# A nanobody against an archaeal Brix domain protein

The target is a Brix domain-containing protein from a Micrarchaeota archaeon, possibly a single domain of a longer chain.

Target sequence: MITTSRYPSAKTRELAKRIAGKLRTFYVARGKKTIDGIAGHARKKGESEIIVIEEKDGIPEFASAIEVSETGKWKWARRTPVSEYAV

Starting nanobody (VHH): QVQLVESGGGSVQAGGSLRLSCAASGKTSRIYAMGWFRQAPGKEREGVAALNTGFGITYYADSVKGRFTVSLDNAKNTVYLQMNSLKPEDTALYYCAASSRLLGFLLSESDVDYWGQGTQVTVSA

Computed backbone of the complex, before any changes:
């Protein structure tokens, strides 16, 4: 499951959607959702990992993983520059 | 659960070639990286080659660049390692590895979620 930081630029949303397509997974709009809210959505979909596309000054820069347990508890994991994925 | 089954190991003379295969079965829709590690006697297990199944990006250890090629048959969920110009120092137990992490690169053992049992490669002088 791929999403963004809150209030993303259009560029960040477009990149998040492209990454979701390449990874054969789905994009979820972040909106005002908290990380608890997104983790709950991931549990409903049977997802154990969330990728958050983060930006700086409207430019997407990092992809941050969230691990979601079977109980819905979550933690931050790997954080990677988006450039590592040649997208 | 994912199972990894290696094949193609064996003995060869220096300068020879071998092709390793690793078939993945089970919940393979969540495998985002596949690759190879090796362990020579008395050494730590080291990454050899890997690829990301979504982006197609490949990674090689410096010691094998230009000699080894990793490839994927997505339809069969099978990763291959073509080993050319083999040297005695390539002698090791070769392990197939897979990651279910969306951002996994299989550059270190910390990225590995599933291991094969290993297949022996022996290169004689």
């Amino acid at each position: 499951m791929i999403t963004t930081s809150r209030y993303p630029s259009a560029k960040t949303r477009e990149l998040a959607k492209r990454i979701a397509g390449k990874l054969r997974t789905f994009y979820v709009a972040r909106g005002k959702k908290t990380i608890d809210g997104i983790a709950g959505h991931a549990r409903k979909k049977g997802e154990s990992e969330i990728i958050v596309i983060e930006e700086k000054d409207g430019i997407p820069e990092f992809a941050s993983a969230i691990e979601v347990s079977e109980t819905g508890k979550w933690k931050w994991a790997r954080r990677t520059p988006v450039s590592e994925y040649a997208v | 659960q994912v199972q990894l089954v290696e094949s193609g190991g064996g003995s060869v003379q220096a300068g020879g070639s071998l092709r390793l295969s690793c078939a993945a079965s089970g919940k393979t829709s969540r495998i985002y990286a596949m690759g190879w590690f090796r362990q020579a006697p008395g050494k730590e297990r080291e990454g050899v080659a890997a690829l990301n199944t979504g982006f197609g990006i490949t990674y090689y250890a410096d010691s094998v660049k230009g000699r080894f090629t990793v490839s994927l048959d997505n339809a069969k969920n099978t990763v291959y390692l073509q080993m050319n110009s083999l040297k005695p120092e390539d002698t090791a137990l070769y392990y197939c590895a897979a990651s279910s992490r969306l951002l996994g690169f299989l550059l270190s053992e910390s990225d590995v979620d599933y291991w094969g049992q290993g297949t022996q490669v022996t290169v004689s002088a």

Numbering runs sequentially along each chain, without an antibody scheme. The site lies where the target's helices, bearing Lys22, Leu23, Glu84 and Tyr85, meet strands bearing Glu49, Ile51, Ala63, Ala65 and Arg78. The nanobody approaches it with all three CDR loops.

Every structure and outcome here is a computed view of the interface, and none comes from a laboratory measurement. Each variant is compared with the parent, the best design so far. Changed residues always belong to the nanobody, and the partners they touch belong to the target.

## The rim and the CDR2 contact

The first variant is Arg30Glu/Ile57Trp/Asp111Gln. In the parent, Arg30 of CDR1 forms a salt bridge with target Glu47, Ile57 of CDR2 rests on Tyr85, and Asp111 of CDR3 pairs with Arg78. Predicted binding is weaker, with no reliable placement of the nanobody. Removing two charge pairs could explain this, as could the bulk of tryptophan.

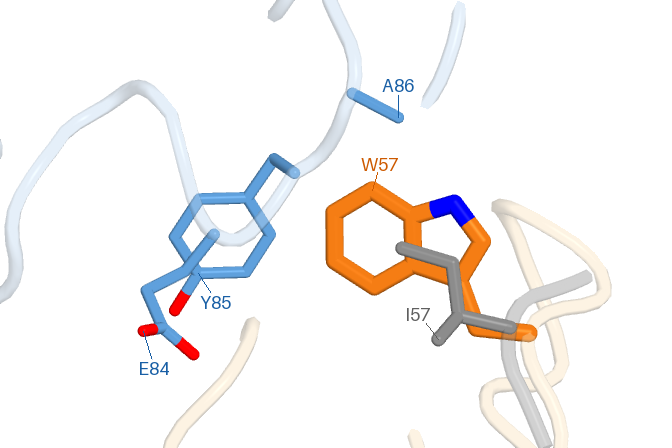
Ile57Trp laid onto the parent's pose near target Glu84, Tyr85 and Ala86, with the old side chain gray, the new one orange and target residues blue. In every panel, a dashed line is a polar contact in that particular model; the discussion ignores those that don't recur across predictions.

Ile57Tyr/Arg101Glu replaces the same Tyr85 contact, along with a CDR3 arginine that grazes Glu49. It is predicted to bind worse, and its pose is uncertain. Position 57 may lack room for a ring, or the new glutamate may be repelled by Glu49.

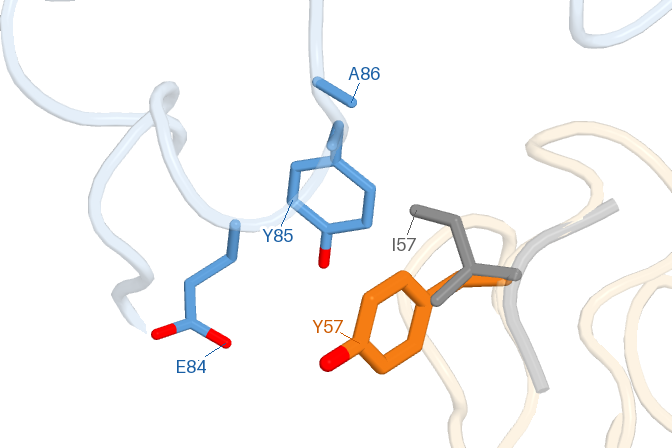
Ile57Tyr on the parent's pose, beside target Glu84, Tyr85 and Ala86.

Arg30Ser/Phe105Tyr/Asp111Asn alters the partners of Glu47 and Arg78 and adds a hydroxyl to the ring lying against Thr80 and Glu84. The result is a predicted loss, without a dependable pose. Neutral side chains cannot form the two salt bridges, though the hydroxyl may also contribute.

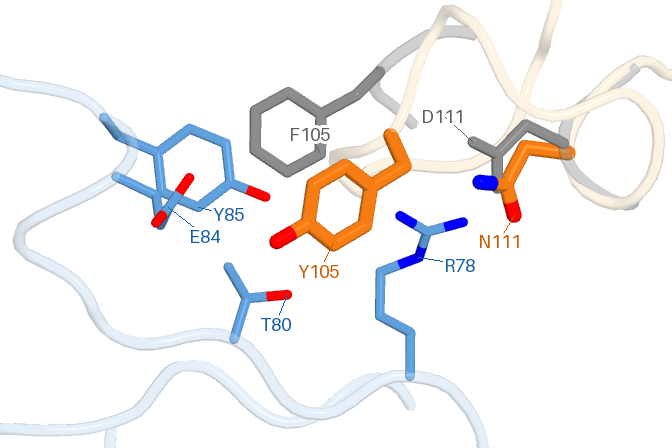
Phe105Tyr and Asp111Asn on the parent's pose, with target Arg78, Thr80, Glu84 and Tyr85.

In Thr53Ser/Phe55Trp/Phe105Leu, the outgoing Thr53 only brushes Arg24, Phe55 lies across Lys22, Leu23 and Tyr85, and Phe105 meets Thr80 and Glu84. Predicted binding is stronger, and this variant becomes the parent. Trp55 keeps Leu23 and Tyr85 and, in place of Lys22, reaches Ile19 and Val87. Leu105 settles against Tyr85, while Ser53 has no lasting contact. The larger indole plausibly covers more of this nonpolar patch, although the three changes share the credit.

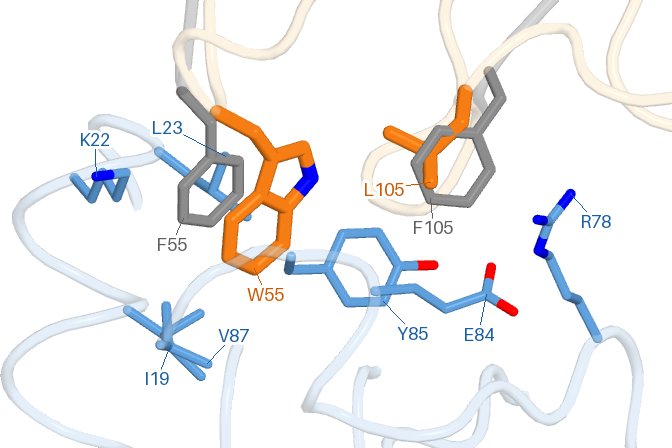
Phe55Trp and Phe105Leu among target Ile19, Lys22, Leu23, Arg78, Glu84, Tyr85 and Val87.

Trp55His/Arg101Lys exchanges the indole spanning Ile19, Leu23, Tyr85 and Val87, and the arginine that skims Glu49 and Glu67. A large predicted loss follows, and the model finds no convincing pose. Lysine keeps the charge, so suspicion falls mainly on histidine, a small, polar ring for such a greasy surface.

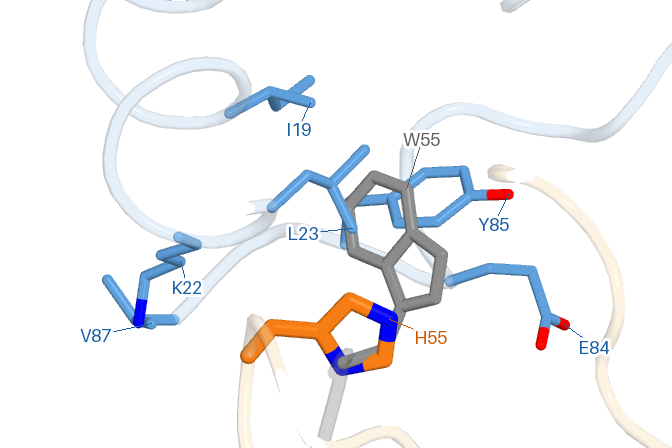
Trp55His facing target Ile19, Lys22, Leu23, Tyr85 and Val87.

## CDR3 between the strands and Tyr85

Leu103Ile/Leu105Tyr changes two leucines that touch target Tyr85. Leu103 also nestles against Ile51, Ala63, Ala65 and Arg78, and its backbone hydrogen-bonds to Tyr85. This variant is predicted to bind much worse and cannot be placed with confidence. Isoleucine branches closer to the backbone and may fit this pocket poorly, but the larger residue at 105 is another candidate.

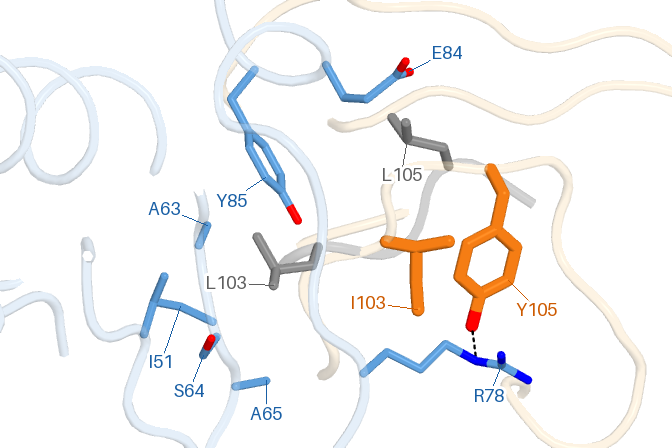
Leu103Ile and Leu105Tyr with target Ile51, Ala63, Ala65, Arg78, Glu84 and Tyr85.

Trp55Leu/Leu103Gly shrinks the residue on the Ile19–Val87 patch and strips the side chain from the Ile51 pocket. Predicted binding is weaker, though a pose survives. Leu55 touches Lys22, Leu23 and Tyr85 but misses Ile19 and Val87, and Gly103 retains only the backbone bond to Tyr85. Nanobody Arg101 gains a salt bridge with Glu67 and Leu102 reaches target Thr25, apparently too little to repay the lost packing.

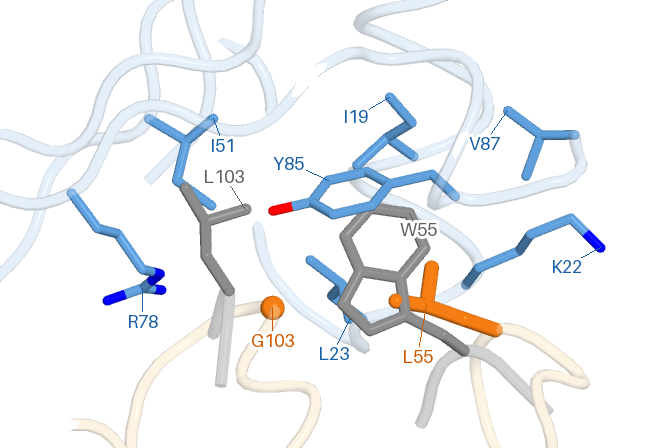
Trp55Leu and Leu103Gly with target Ile19, Lys22, Leu23, Ile51, Arg78, Tyr85 and Val87.

Trp55Phe/Leu103Gly takes away the same patch and pocket residues, this time restoring the original ring at 55. The predicted loss is large, and no pose is trustworthy. The emptied pocket probably matters, but the contacts do not explain why phenylalanine fares worse than leucine alongside Gly103.

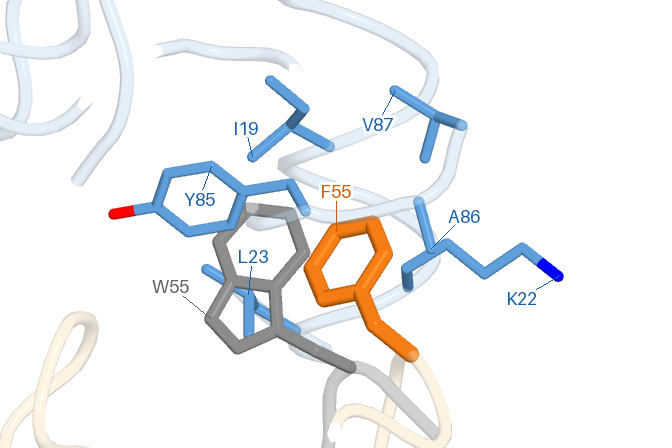
Trp55Phe near target Ile19, Lys22, Leu23, Tyr85 and Val87.

Next is Leu102Ile/Leu105Arg/Asp111Glu. Leu102 lies against Leu23, Glu49 and Ile51, with a backbone hydrogen bond to Glu49; Leu105 touches Tyr85, and Asp111 pairs with Arg78. Predicted binding is far weaker, with the placement unresolved. Altered branching at 102, a charge at nonpolar 105 or a longer acid at 111 could each disturb the loop.

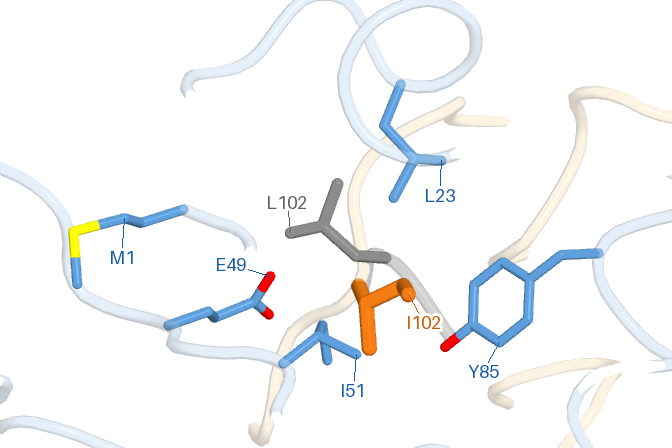
Leu102Ile beside target Leu23, Glu49, Ile51 and Tyr85.

Trp55Phe/Leu102Ala/Leu103Gly trims the cover over Ile19 and Val87 and both leucines that meet Ile51. It is predicted to bind far worse, with no settled pose. Much of the nonpolar contact surface is gone, but since the other two changes already give a large loss together, this says little about Ala102 itself.

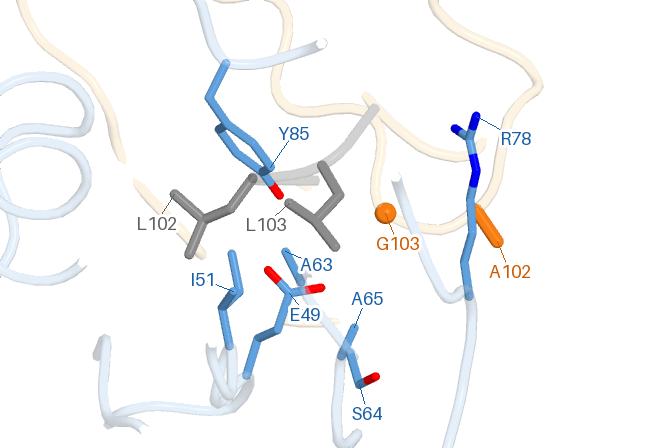
Leu102Ala and Leu103Gly over target Glu49, Ile51, Ala63, Ala65, Arg78 and Tyr85.

Leu103Trp/Leu105Phe/Asp111Glu enlarges the pocket residue, its neighbour on Tyr85 and the partner of Arg78. This brings a large predicted loss and an unreliable pose. The starting design accommodates Phe105, so an indole too big for the pocket is a likelier cause, with Glu111 not excluded.

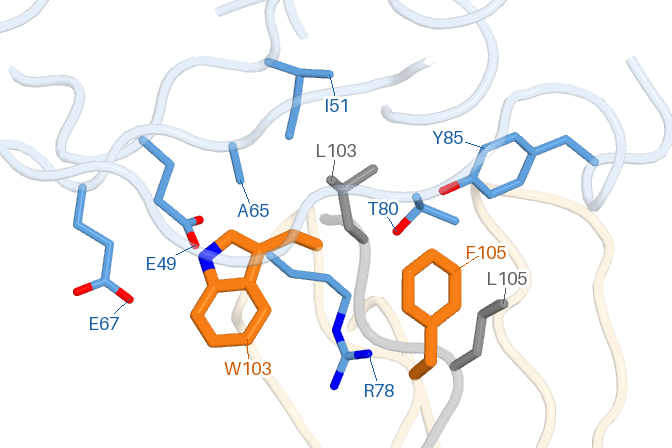
Leu103Trp and Leu105Phe with target Ile51, Ala65, Arg78, Thr80 and Tyr85.

Trp55Phe/Ser100Arg/Leu102Ile changes the tryptophan on the helical patch, a serine with no regular partner, and the leucine against Leu23, Glu49 and Ile51. Predicted binding is much weaker, and the model cannot settle on an arrangement. Both contacts with Leu23 may be loosened at once, or Arg100 may crowd the loop.

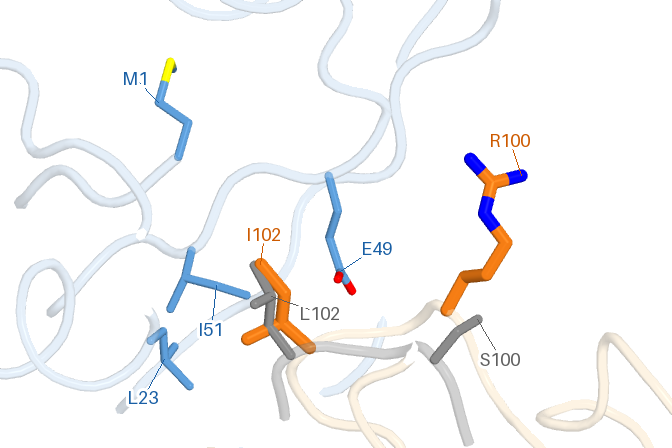
Ser100Arg and Leu102Ile near target Leu23, Glu49 and Ile51.

Leu105Asp/Asp111Leu swaps the chemistry of the leucine on Tyr85 and the aspartate paired with Arg78. The variant is predicted to bind much worse and lacks a credible pose. It puts an acid near target Glu84 and a hydrocarbon near Arg78, which probably suits neither.

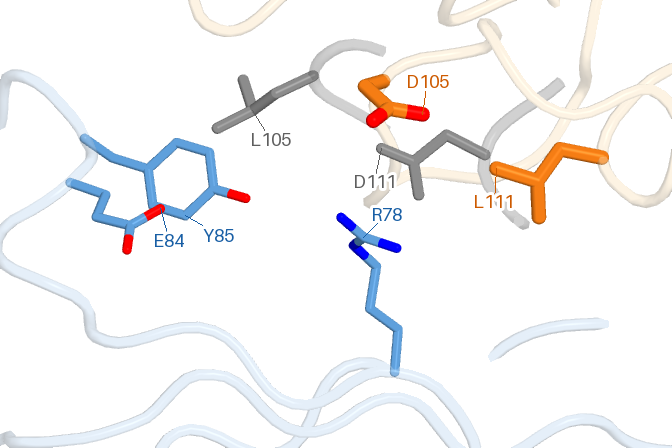
Leu105Asp and Asp111Leu beside target Arg78, Glu84 and Tyr85.

Tyr32Ser/Leu103Tyr/Leu105Gly replaces a CDR1 ring that now just brushes Leu23, the leucine in the Ile51 pocket, and the leucine on Tyr85. There is a large predicted loss, with no clear docking. Tyrosine may overfill the pocket, while glycine removes packing and makes the loop more flexible.

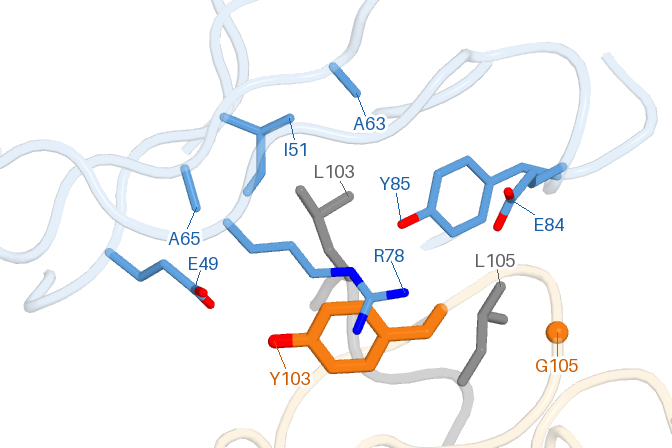
Leu103Tyr and Leu105Gly on the parent's pose, with target Ile51, Ala63, Ala65, Arg78 and Tyr85.

## The CDR3 flanks and neighbouring loops

Arg101Gly/Ser108Arg removes the arginine that lightly touches Glu49 and Glu67 and replaces a serine with no consistent target contact. The predicted gain is large, and both changes pass into the new parent. Arg108 forms a salt bridge with target Glu84, while Gly101 only grazes Glu49. Elsewhere on the nanobody, Arg30 pairs with Glu67, Leu103 adds Ser64 and Leu105 adds Glu84, though Leu102 stops packing against Glu49. The positive charge seems better used at 108, and glycine may let the loop seat more closely, but neither change is tested alone.

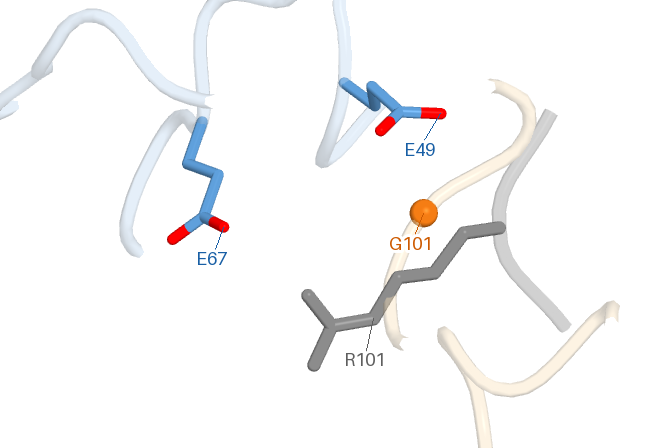
Arg101Gly near target Glu49 and Glu67.

Trp55Phe/Leu103Gly/Leu107Ile acts on a parent in which Trp55 covers Ile19, Lys22, Leu23, Tyr85 and Val87, Leu103 fills its pocket, and Leu107 skims Glu84. Predicted binding is far weaker, and the pose becomes doubtful. This echoes the earlier results with Phe55 and Gly103, suggesting that the added salt bridges cannot replace nonpolar packing.

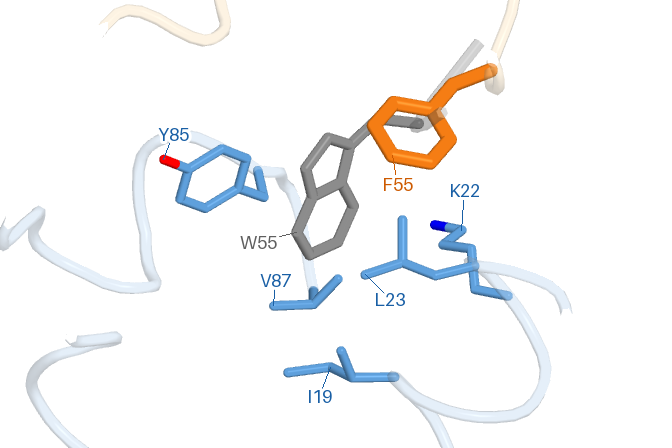
Trp55Phe on the parent's pose, facing target Ile19, Lys22, Leu23, Tyr85 and Val87.

Leu103Phe/Asp113Asn changes the leucine enclosed by Ile51, Ala63, Ser64, Ala65, Arg78 and Tyr85, and an aspartate that pairs with Arg78 in this parent. It is predicted to bind far worse, without a secure placement. Another ring at 103 points to limited room, although the lost charge could matter as much.

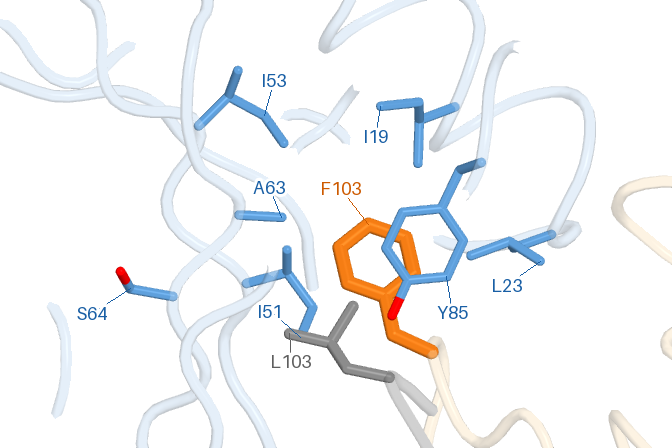
Leu103Phe among target Ile19, Leu23, Ile51, Ile53, Ala63, Ser64 and Tyr85.

Arg30Tyr/Trp55Leu replaces the arginine that both lies against and pairs with Glu67, and the indole on the helical patch. A large predicted loss results, with no firm pose. Tyrosine cannot supply the charge, and leucine probably covers less of the patch, as it does in the earlier Leu55 variant.

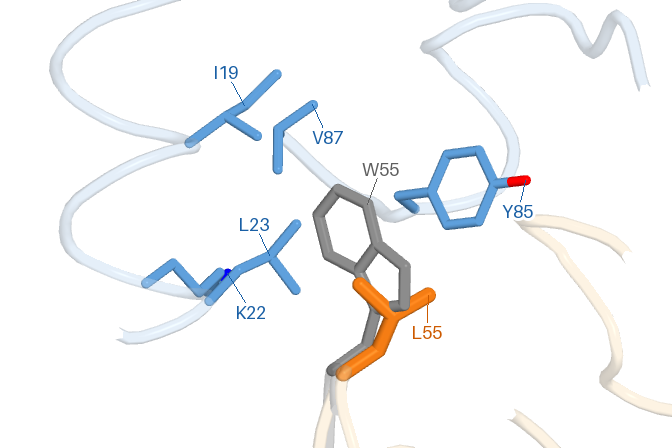
Trp55Leu on the parent's pose, with target Ile19, Lys22, Leu23, Tyr85 and Val87.

Arg30Tyr/Gly54Val/Ser100Arg alters the partner of Glu67, a glycine close to Lys22 and Leu23, and a serine that now grazes Arg78. Predicted binding is much weaker, and the placement is ambiguous. Besides the missing salt bridge, valine may strain CDR2, and Arg100 may be repelled by target Arg78.

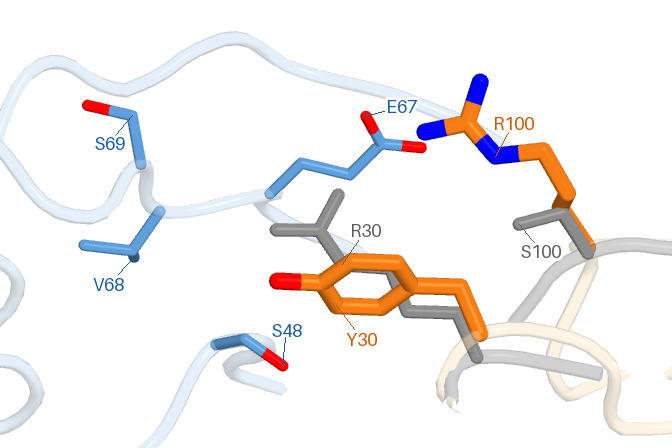
Arg30Tyr and Ser100Arg on the parent's pose, with target Ser48, Glu67, Val68 and Ser69.

## The interface as a whole

The best design carries Thr53Ser/Phe55Trp/Arg101Gly/Phe105Leu/Ser108Arg. It is predicted to bind much better than the starting nanobody, and its modelled interface is moderately confident.

Final sequence: QVQLVESGGGSVQAGGSLRLSCAASGKTSRIYAMGWFRQAPGKEREGVAALNSGWGITYYADSVKGRFTVSLDNAKNTVYLQMNSLKPEDTALYYCAASSGLLGLLLRESDVDYWGQGTQVTVSA

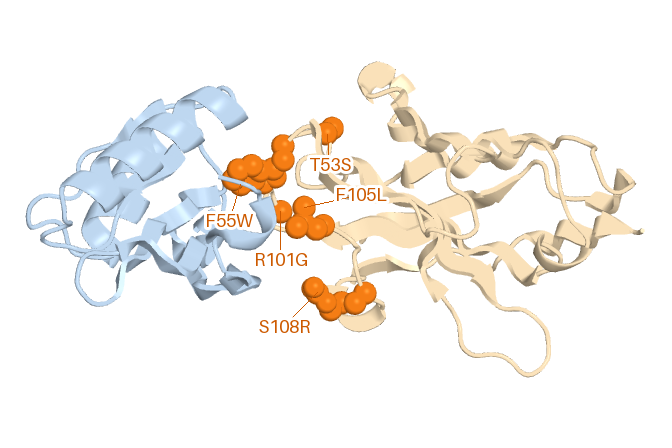
The final complex, with the target pale blue, the nanobody pale orange and the side chains that differ from the start as orange spheres.

The predictions favor a nonpolar core gathered around target Tyr85. On the nanobody, that means a broad tryptophan at 55 covering the patch from Ile19 and Leu23 to Val87, with aliphatic Ile57 and Leu105 against the tyrosine. Leucines at 102 and 103 meet Ile51 and make backbone hydrogen bonds to Glu49 and Tyr85, respectively.

Around this core, the predictions favor complementary charges: nanobody Arg30 for target Glu67, Arg108 for Glu84, and Asp113 for Arg78. That arginine also takes hydrogen bonds from nanobody Ser99 and the backbone of Asp111. Position 101 can do without a side chain.

The changes to avoid are shrinking position 55, emptying or enlarging 103, reshaping 102, putting rings at 57 or charges at 105, and removing the charged partners on the rim. Every variant combines several changes, so these preferences describe patterns across the predictions more securely than the effect of any one residue.